The target was a chromosome segregation ATPase from Actinopolymorpha, possibly a single domain of it.

Target sequence: MKAATPTGKAAVCARALAVQNSVGVLTAQDYTKVRNSQQNIAQVQKNLQSLQAVAPPEWKEQIAALSRAVSQLGKAIENLQGQATTAKAWQALGSAAEGVGKSTDNLRQSLSSTCPDLREGLAH

Starting nanobody, numbered sequentially along the chain: QVQLVETGGGLVQPGGSLRLSCAASGFTFSDRAHGWARQVPGKGLEWVSYISTSGLAFYQDSVKGRFTISRDNAKSTVYLQMNSLKPEDTAVYYCATIETDYDTGRLSPSWGQGTQVTVSS

Predicted structure:
Amino acid sequence: MKAATPTGKAAVCARALAVQNSVGVLTAQDYTKVRNSQQNIAQVQKNLQSLQAVAPPEWKEQIAALSRAVSQLGKAIENLQGQATTAKAWQALGSAAEGVGKSTDNLRQSLSSTCPDLREGLAH
Amino acid sequence: QVQLVETGGGLVQPGGSLRLSCAASGFTFSDRAHGWARQVPGKGLEWVSYISTSGLAFYQDSVKGRFTISRDNAKSTVYLQMNSLKPEDTAVYYCATIETDYDTGRLSPSWGQGTQVTVSS
């Protein structure tokens, strides 16, 4: 079902791939440069917003769920930056990390029949 | 019953590398997330890295690009590869596993005894 904007399957899948790649960067080691965590989070949010703009209605909640999970991760990382770690801070980070993992998998599964290039996992 | 034993610390020059290991026992290792924290002299406990049950890894900004957390579920061991070490990385490094406190409903880390890392010329 092609819906809303004058965009097609190719536009949805290209933007879904950009989301997948930027989520992968959140966990990647980059030996040639140091990546700022808030910049990585912002890039994922930008890509999710771009995908949301062209996604059919049936995927919009899953995109929104991933956006919320990534926002929670950003908050948890910000609270931990350069500061002493508390049990509550570890709990928040753990919950946010699991949320990003689950939301990414849910979105990938929803898009896999429409965007076959997304069937493969990002990194592991 | 939960036991975490850190090894691999030592004295190293700036720019050097160390690999910390954390051997775990007394629980189902693969069902838990794990992490590293450090006690810097004169400061409180500081988060370093986290690895989820599925292997999703996260790092404090000051170590990102230099440190790598990994897990080996078959050996019940968490690793921290530390490269490009700096004097400010000098600390006691603690391994953690995250478990639920059922009395409060909160997740709580259990810690090992720590291993000293000293980066000095």
């Amino acid at each position: 079902m092609k819906a809303a904007t004058p965009t097609g399957k190719a536009a949805v899948c290209a933007r879904a791939l950009a989301v997948q790649n930027s989520v992968g960067v959140l966990t990647a080691q980059d030996y040639t440069k140091v990546r700022n965590s808030q910049q990585n989070i912002a890039q994922v949010q930008k890509n999710l917003q771009s995908l949301q703009a062209v996604a059919p209605p049936e995927w919009k909640e899953q995109i929104a769920a991933l956006s919320r999970a990534v926002s929670q991760l950003g908050k948890a990382i910000e609270n931990l930056q350069g500061q002493a770690t508390t049990a509550k801070a570890w709990q928040a980070l753990g919950s946010a990390a699991e949320g990003v993992g689950k939301s990414t998998d849910n979105l990938r599964q929803s898009l896999s029949s429409t965007c076959p290039d997304l069937r493969e996992g990002l990194a592991h | 019953q939960v036991q975490l034993v850190e090894t691999g610390g030592g004295l190293v020059q700036p720019g050097g590398s160390l690999r910390l290991s954390c051997a775990a026992s007394g629980f189902t290792f693969s069902d838990r997330a794990h992490g590293w924290a450090r006690q810097v002299p004169g400061k409180g406990l500081e988060w370093v890295s986290y690895i989820s049950t599925s292997g999703l890894a996260f790092y404090q900004d000051s170590v990102k690009g230099r440190f790598t957390i990994s897990r080996d579920n078959a050996k019940s061991t968490v690793y921290l590869q530390m490269n490009s070490l700096k004097p400010e990385d000098t600390a006691v490094y603690y391994c953690a596993t995250i478990e639920t406190d059922y009395d409060t409903g909160r997740l709580s880390p259990s810690w090992g005894q720590g291993t000293q890392v000293t980066v000095s010329s």

All structures and binding outcomes below are computational predictions, and none was tested by experiment.

The first variant changed the binder's Gly35 (CDR1) to Arg, Tyr59 (CDR2) to Met and Leu107 (CDR3) to Phe. On the target, Tyr59 had rested against Gln29, while Gly35 grazed Trp90 and Leu107 grazed Ala87. The result was a large predicted loss, and the starting design remained the reference, the best design so far. No reliable pose emerged. Arginine may have crowded Trp90, but the three effects could not be separated.

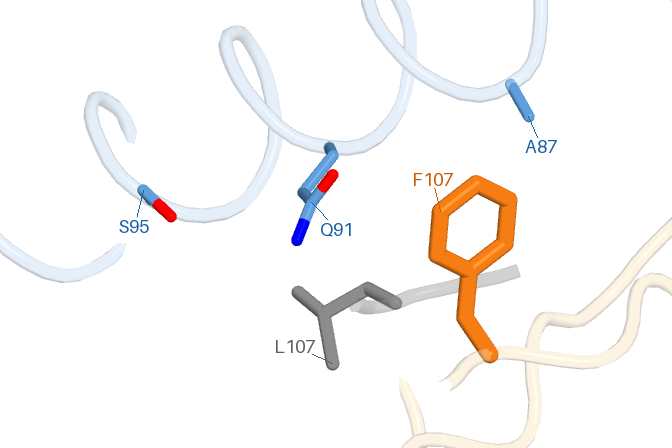
Leu107 to Phe, overlaid on the earlier pose near target Ala87, Gln91 and Ser95, with the old side chain gray, the new one orange and the target blue. The close-ups each come from a single predicted structure, whose polar contacts are dashed; a bond that most other predictions lack is treated as absent in the text.

Three CDR3 mutations followed: Thr100 to Ser, Gly105 to Ser and Arg106 to Thr. Thr100 had no stable contact, and the other two only brushed target Gln91. This variant ranked better and became the reference, carrying all three mutations forward. Neither serine made a lasting contact, and Thr106 just reached target Ala87. In the framework, Leu45 and Trp47 lost their backbone hydrogen bonds to target Thr85, while Leu45 gained packing against Ala84 and Thr85. The benefit was probably indirect, perhaps through loop shape.

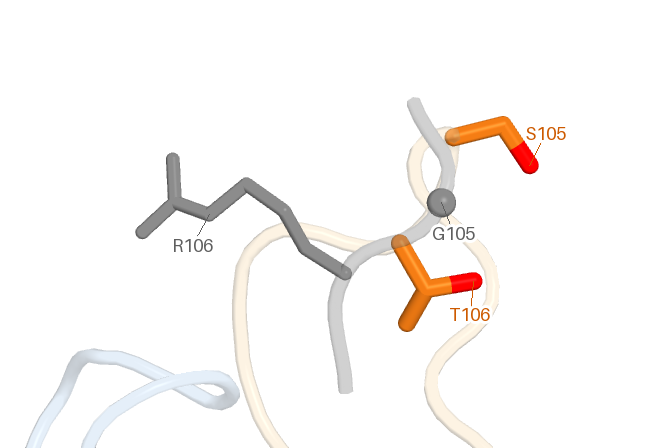
Arg106 to Thr and Gly105 to Ser, with the old binder overlaid on the new pose and no target residue near enough to draw.

In CDR2, Leu56, which lay against target Thr27, was mutated to Phe. The ranking was essentially unchanged, and leucine was retained. The ring contacted target Gln29 and Gly101, while binder Lys64 lost its packing with Arg35. The position appeared to accommodate a larger hydrophobic group without profiting from it.

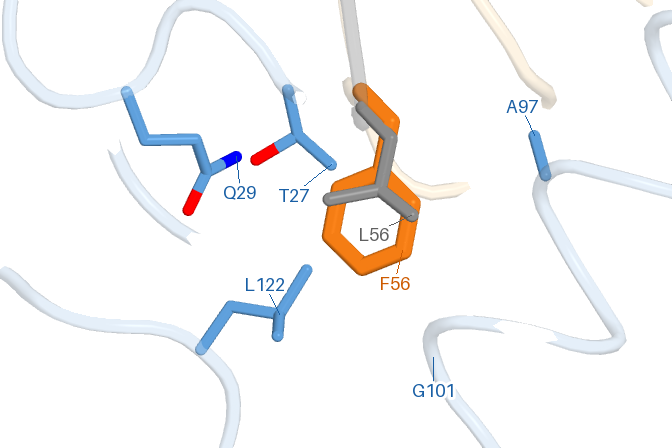
Leu56 to Phe, with target Thr27, Gln29, Ala97, Gly101 and Leu122.

Another CDR2 variant combined Tyr50 to Arg, Phe58 to Asn and Tyr59 to Phe. In the reference, Tyr50 covered the target's Trp90, Leu93 and Gly94, Phe58 met Thr27, Leu73 and Ala97, and Tyr59 touched Ala28. By the model, the variant was far less likely to bind. It had no dependable pose, plausibly because charged and polar groups replaced two rings on a largely nonpolar surface.

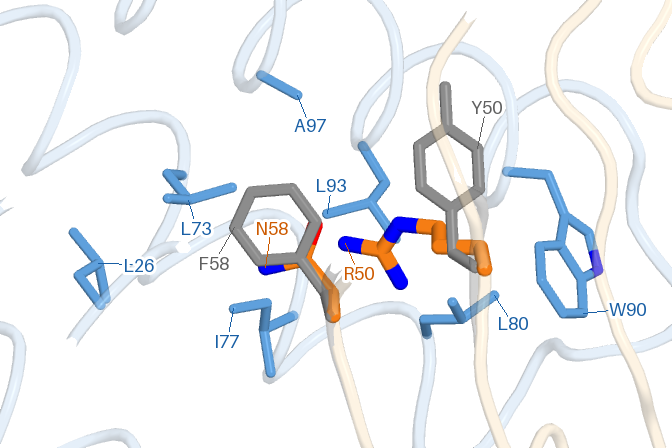
Tyr50 to Arg and Phe58 to Asn, overlaid on the earlier pose near target Leu73, Trp90, Leu93 and Ala97.

Gly35 to Tyr and Tyr50 to Asn, both at positions facing target Trp90, were paired with Ser108 to Ile in CDR3, where the serine skimmed target Thr85 and Ala87. The combination ranked far worse and could not be placed with confidence. Added bulk at 35 or 108, or lost hydrophobic contact at 50, could each have contributed.

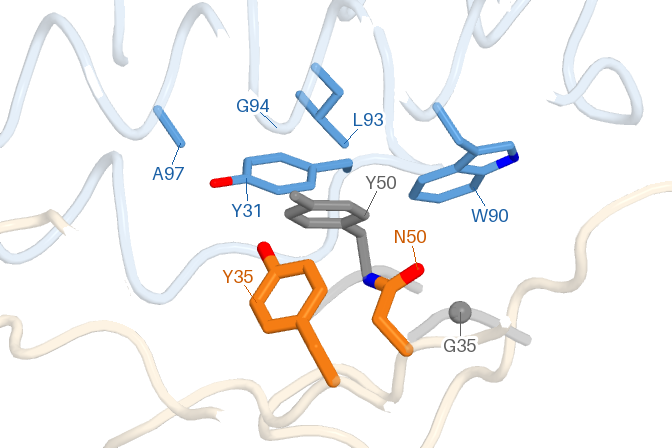
Tyr50 to Asn and Gly35 to Tyr, with target Tyr31, Trp90, Leu93, Gly94 and Ala97.

Next came Ala57 to Pro and Phe58 to Tyr in CDR2, with Leu107 to Ser. Ala57 had lightly touched target residues 26 to 28, Phe58 had contacted Thr27, Leu73 and Ala97, and Leu107 shared a backbone hydrogen bond with Ala87. A large predicted loss followed. The pose shifted, although Tyr58 and Ser107 kept their predecessors' contacts and Pro57 still brushed Thr27. Proline may have strained the loop, or the added hydroxyl at 58 may have suited its nonpolar surroundings poorly.

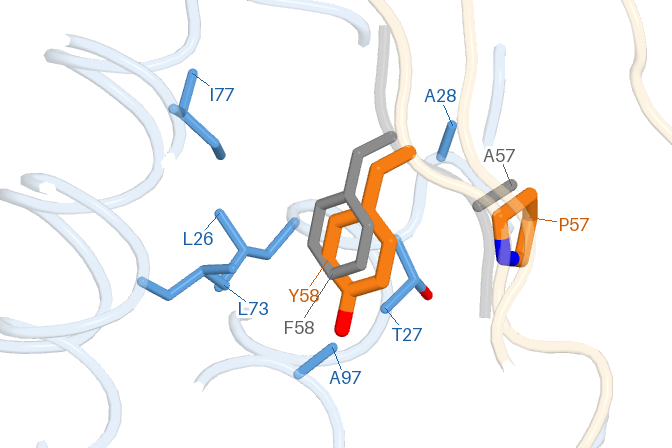
Phe58 to Tyr and Ala57 to Pro, with target Leu26, Thr27, Ala28, Leu73, Ile77 and Ala97.

Binder Thr106, in marginal contact with target Ala87, was changed to Leu alone. This variant ranked far worse and gave no trustworthy pose. The contacts did not explain why. Since the starting design had arginine here, size was an unlikely cause, and this loop position may instead prefer a polar residue.

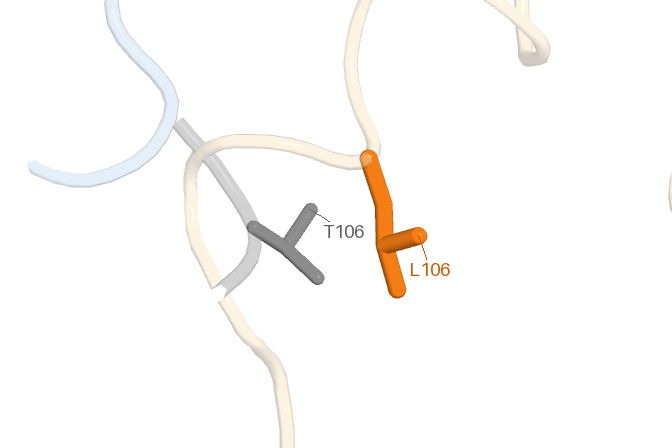
Thr106 to Leu, overlaid on the earlier pose, with no target residue near enough to draw.

Tyr50 to Gly removed the binder side chain lying across target Trp90, Leu93 and Gly94. The model made this variant much less likely to bind and found no convincing pose. Glycine presumably left the hydrophobic patch uncovered, and may also have loosened the binder's strand.

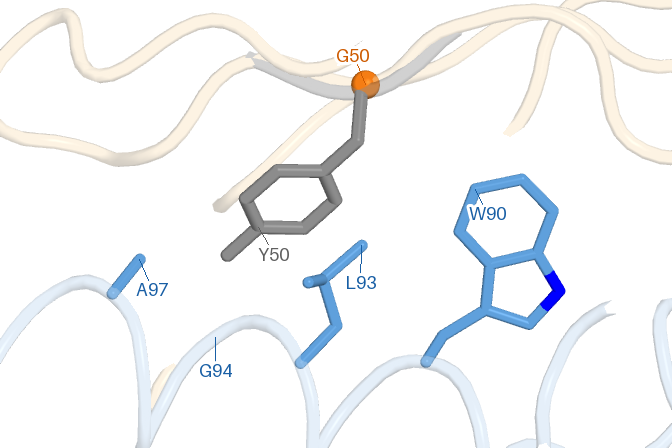
Tyr50 to Gly, overlaid on the earlier pose near target Trp90, Leu93, Gly94 and Ala97.

Binder Tyr59, which leaned on target Ala28, was mutated to Lys. The predicted loss was large, with no reliable pose. A flexible, charged chain probably replaced the ring's packing poorly, and the tyrosine may also have supported the nanobody's own fold.

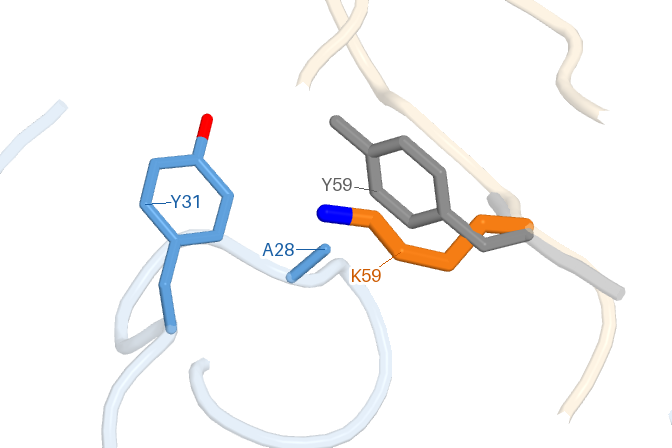
Tyr59 to Lys, overlaid on the earlier pose near target Ala28 and Tyr31.

Ser100 to Arg altered a CDR3 position with no persistent target contact. The variant ranked level with the reference and was not adopted. Arginine likewise found no steady partner, suggesting that it pointed into solvent.

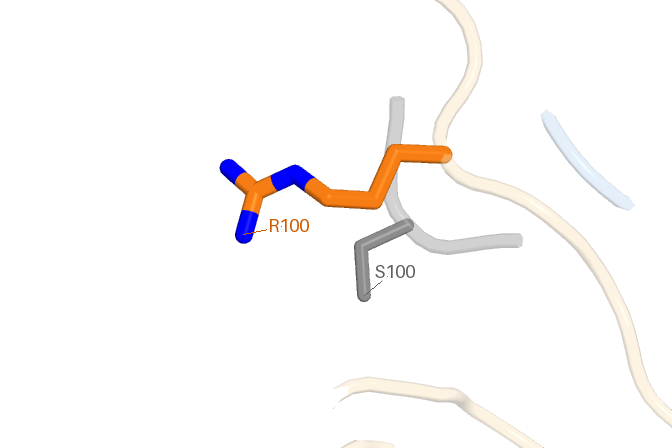
Ser100 to Arg, with no target residue near enough to draw.

Leu107 to Phe was then tested by itself, at the residue whose backbone bonded to target Ala87. It ranked worse. The hydrogen bond disappeared, Phe107 only grazed target Gln91, and binder Leu45 and Tyr102 lost their packing against Ala84 and Gln91, respectively. The larger ring probably displaced CDR3 from the target helix.

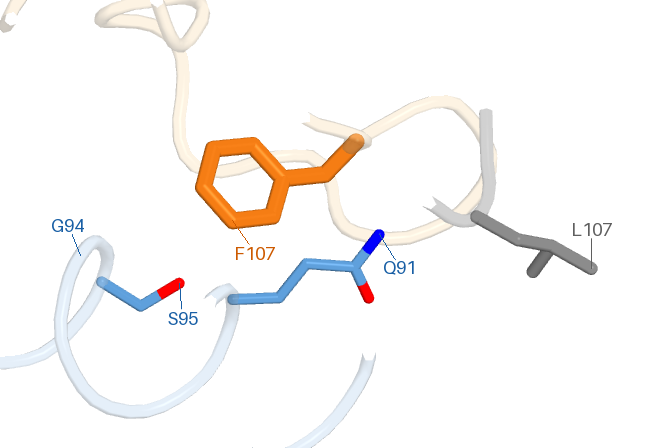
Leu107 to Phe, with the old binder overlaid on the new pose near target Gln91, Gly94 and Ser95.

Ser100 to Thr and Ser105 to Gly restored two starting residues and were accompanied by Ser108 to Thr. Of these three binder serines, only Ser108 touched the target, lightly, at Thr85 and Ala87. The variant was far less likely to bind, by the model, and lacked a credible pose. Such sparse contacts did not account for the loss, though glycine's flexibility or branching at 108 might have changed the loop.

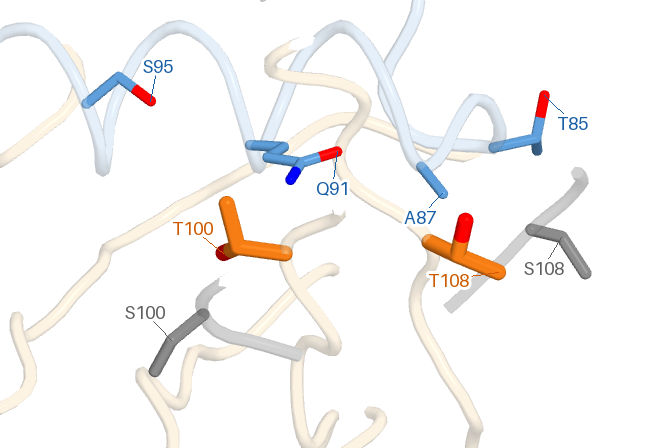
Ser108 to Thr and Ser100 to Thr, overlaid on the earlier pose near target Thr85, Ala87, Gln91 and Ser95.

In CDR3, Tyr102, which sat against target Gln91, was replaced with Pro. This brought a large predicted loss. Pro102 made no stable contact, and the nanobody adopted a different pose. Proline both removed the ring and restricted the backbone, either of which could have disturbed the loop.

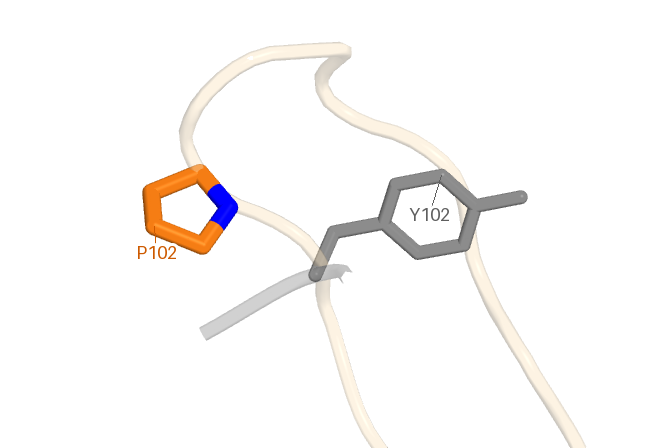
Tyr102 to Pro, with the old binder overlaid on the new pose and no target residue near enough to draw.

A further variant carried Gly35 to Val, Tyr50 to Asn and Leu56 to Trp. The first two positions faced target Trp90, and Leu56 contacted Thr27. It ranked far worse, without a well-defined pose. As in an earlier variant, a polar residue at 50 coincided with added bulk at 35, so neither could be singled out, nor could the tryptophan be excluded.

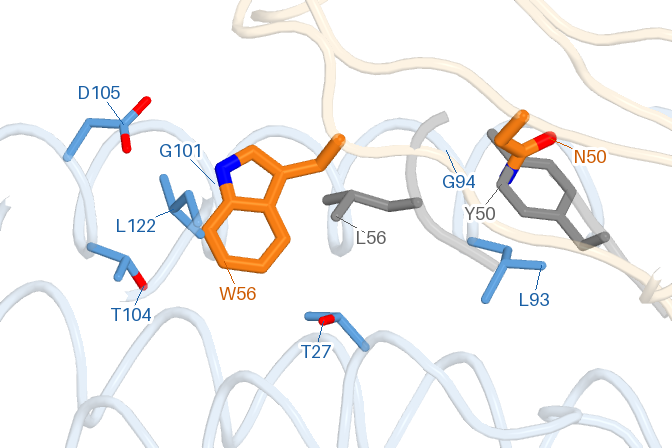
Leu56 to Trp and Tyr50 to Asn, with target Thr27, Leu93, Gly94, Gly101 and Leu122.

Binder Tyr50, in contact with target Trp90, Leu93 and Gly94, was next mutated to Leu. The result was a predicted gain, and this variant became the reference. Leu50 kept the contacts with Leu93 and Gly94 but not Trp90. Binder Leu45 and Trp47 recovered backbone hydrogen bonds to target Thr85, while Leu45 and Tyr102 gave up packing contacts. Unlike glycine, arginine or asparagine, leucine offered a substantial, wholly nonpolar side chain, and being smaller than tyrosine it may have let the framework settle against the Thr85 loop.

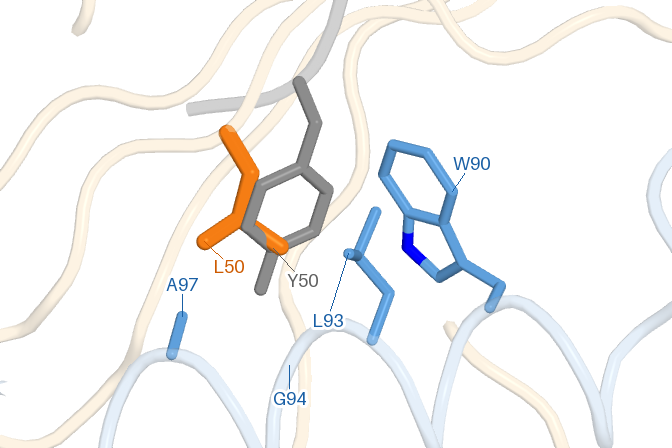
Tyr50 to Leu, with target Trp90, Leu93, Gly94 and Ala97.

In this reference, binder Ser100 just reached target Glu98, and it was changed to Thr. There was no appreciable predicted gain or loss, so serine stayed. Threonine packed against Glu98, but this contact apparently added little, consistent with a tolerant position.

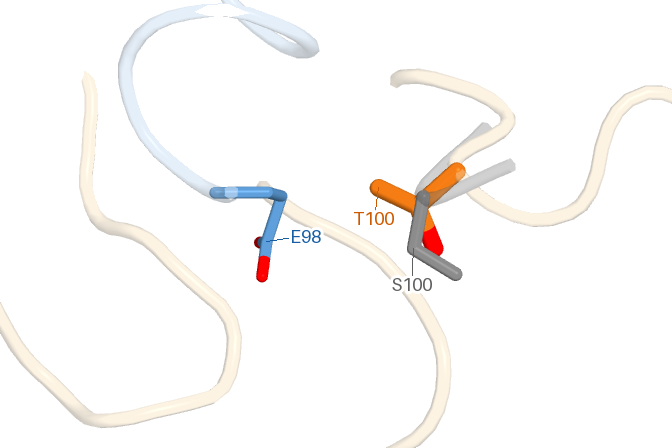
Ser100 to Thr, with target Glu98.

The best design overall carried Tyr50 to Leu, Thr100 to Ser, Gly105 to Ser and Arg106 to Thr. It ranked far better than the starting nanobody, although its predicted interface was only moderately confident.

Final sequence: QVQLVETGGGLVQPGGSLRLSCAASGFTFSDRAHGWARQVPGKGLEWVSLISTSGLAFYQDSVKGRFTISRDNAKSTVYLQMNSLKPEDTAVYYCATIESDYDTSTLSPSWGQGTQVTVSS

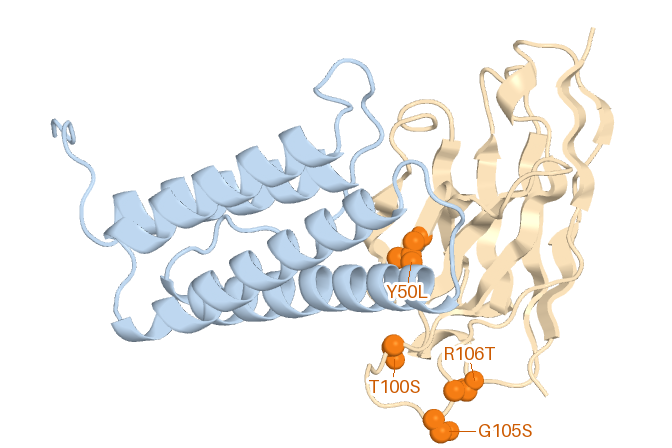
The final complex, with the target pale blue, the binder pale orange and side chains that differ from the start as orange spheres.

The predictions favored hydrophobic coverage of the target's helices. Binder Trp47, Ala96, Ile98, Pro109 and Trp111 surrounded target Trp90, Leu50 covered Leu93 and Gly94, and Phe58 contacted Leu26, Thr27, Leu73 and Ala97. Position 50 did best with a medium-sized aliphatic side chain, 56 accepted Leu or Phe, and 59 favored its tyrosine, beside target Gln29. Hydrogen bonds bordered this core, linking the backbone of binder Leu45 and Trp47 to target Thr85, Thr53 to Glu98, and Asp61 and Lys64 to Ser37, although these positions were never varied. In CDR3, position 100 was permissive, and the polar Thr106 was preferred to leucine.

The single mutations that the predictions disfavored were Gly at 50, Lys at 59, Pro at 102, Leu at 106 and Phe at 107. Larger residues at 35 or 108, polar residues at 50 or 58 and Pro at 57 also accompanied predicted losses, but only in combinations, so the case for avoiding them was less certain.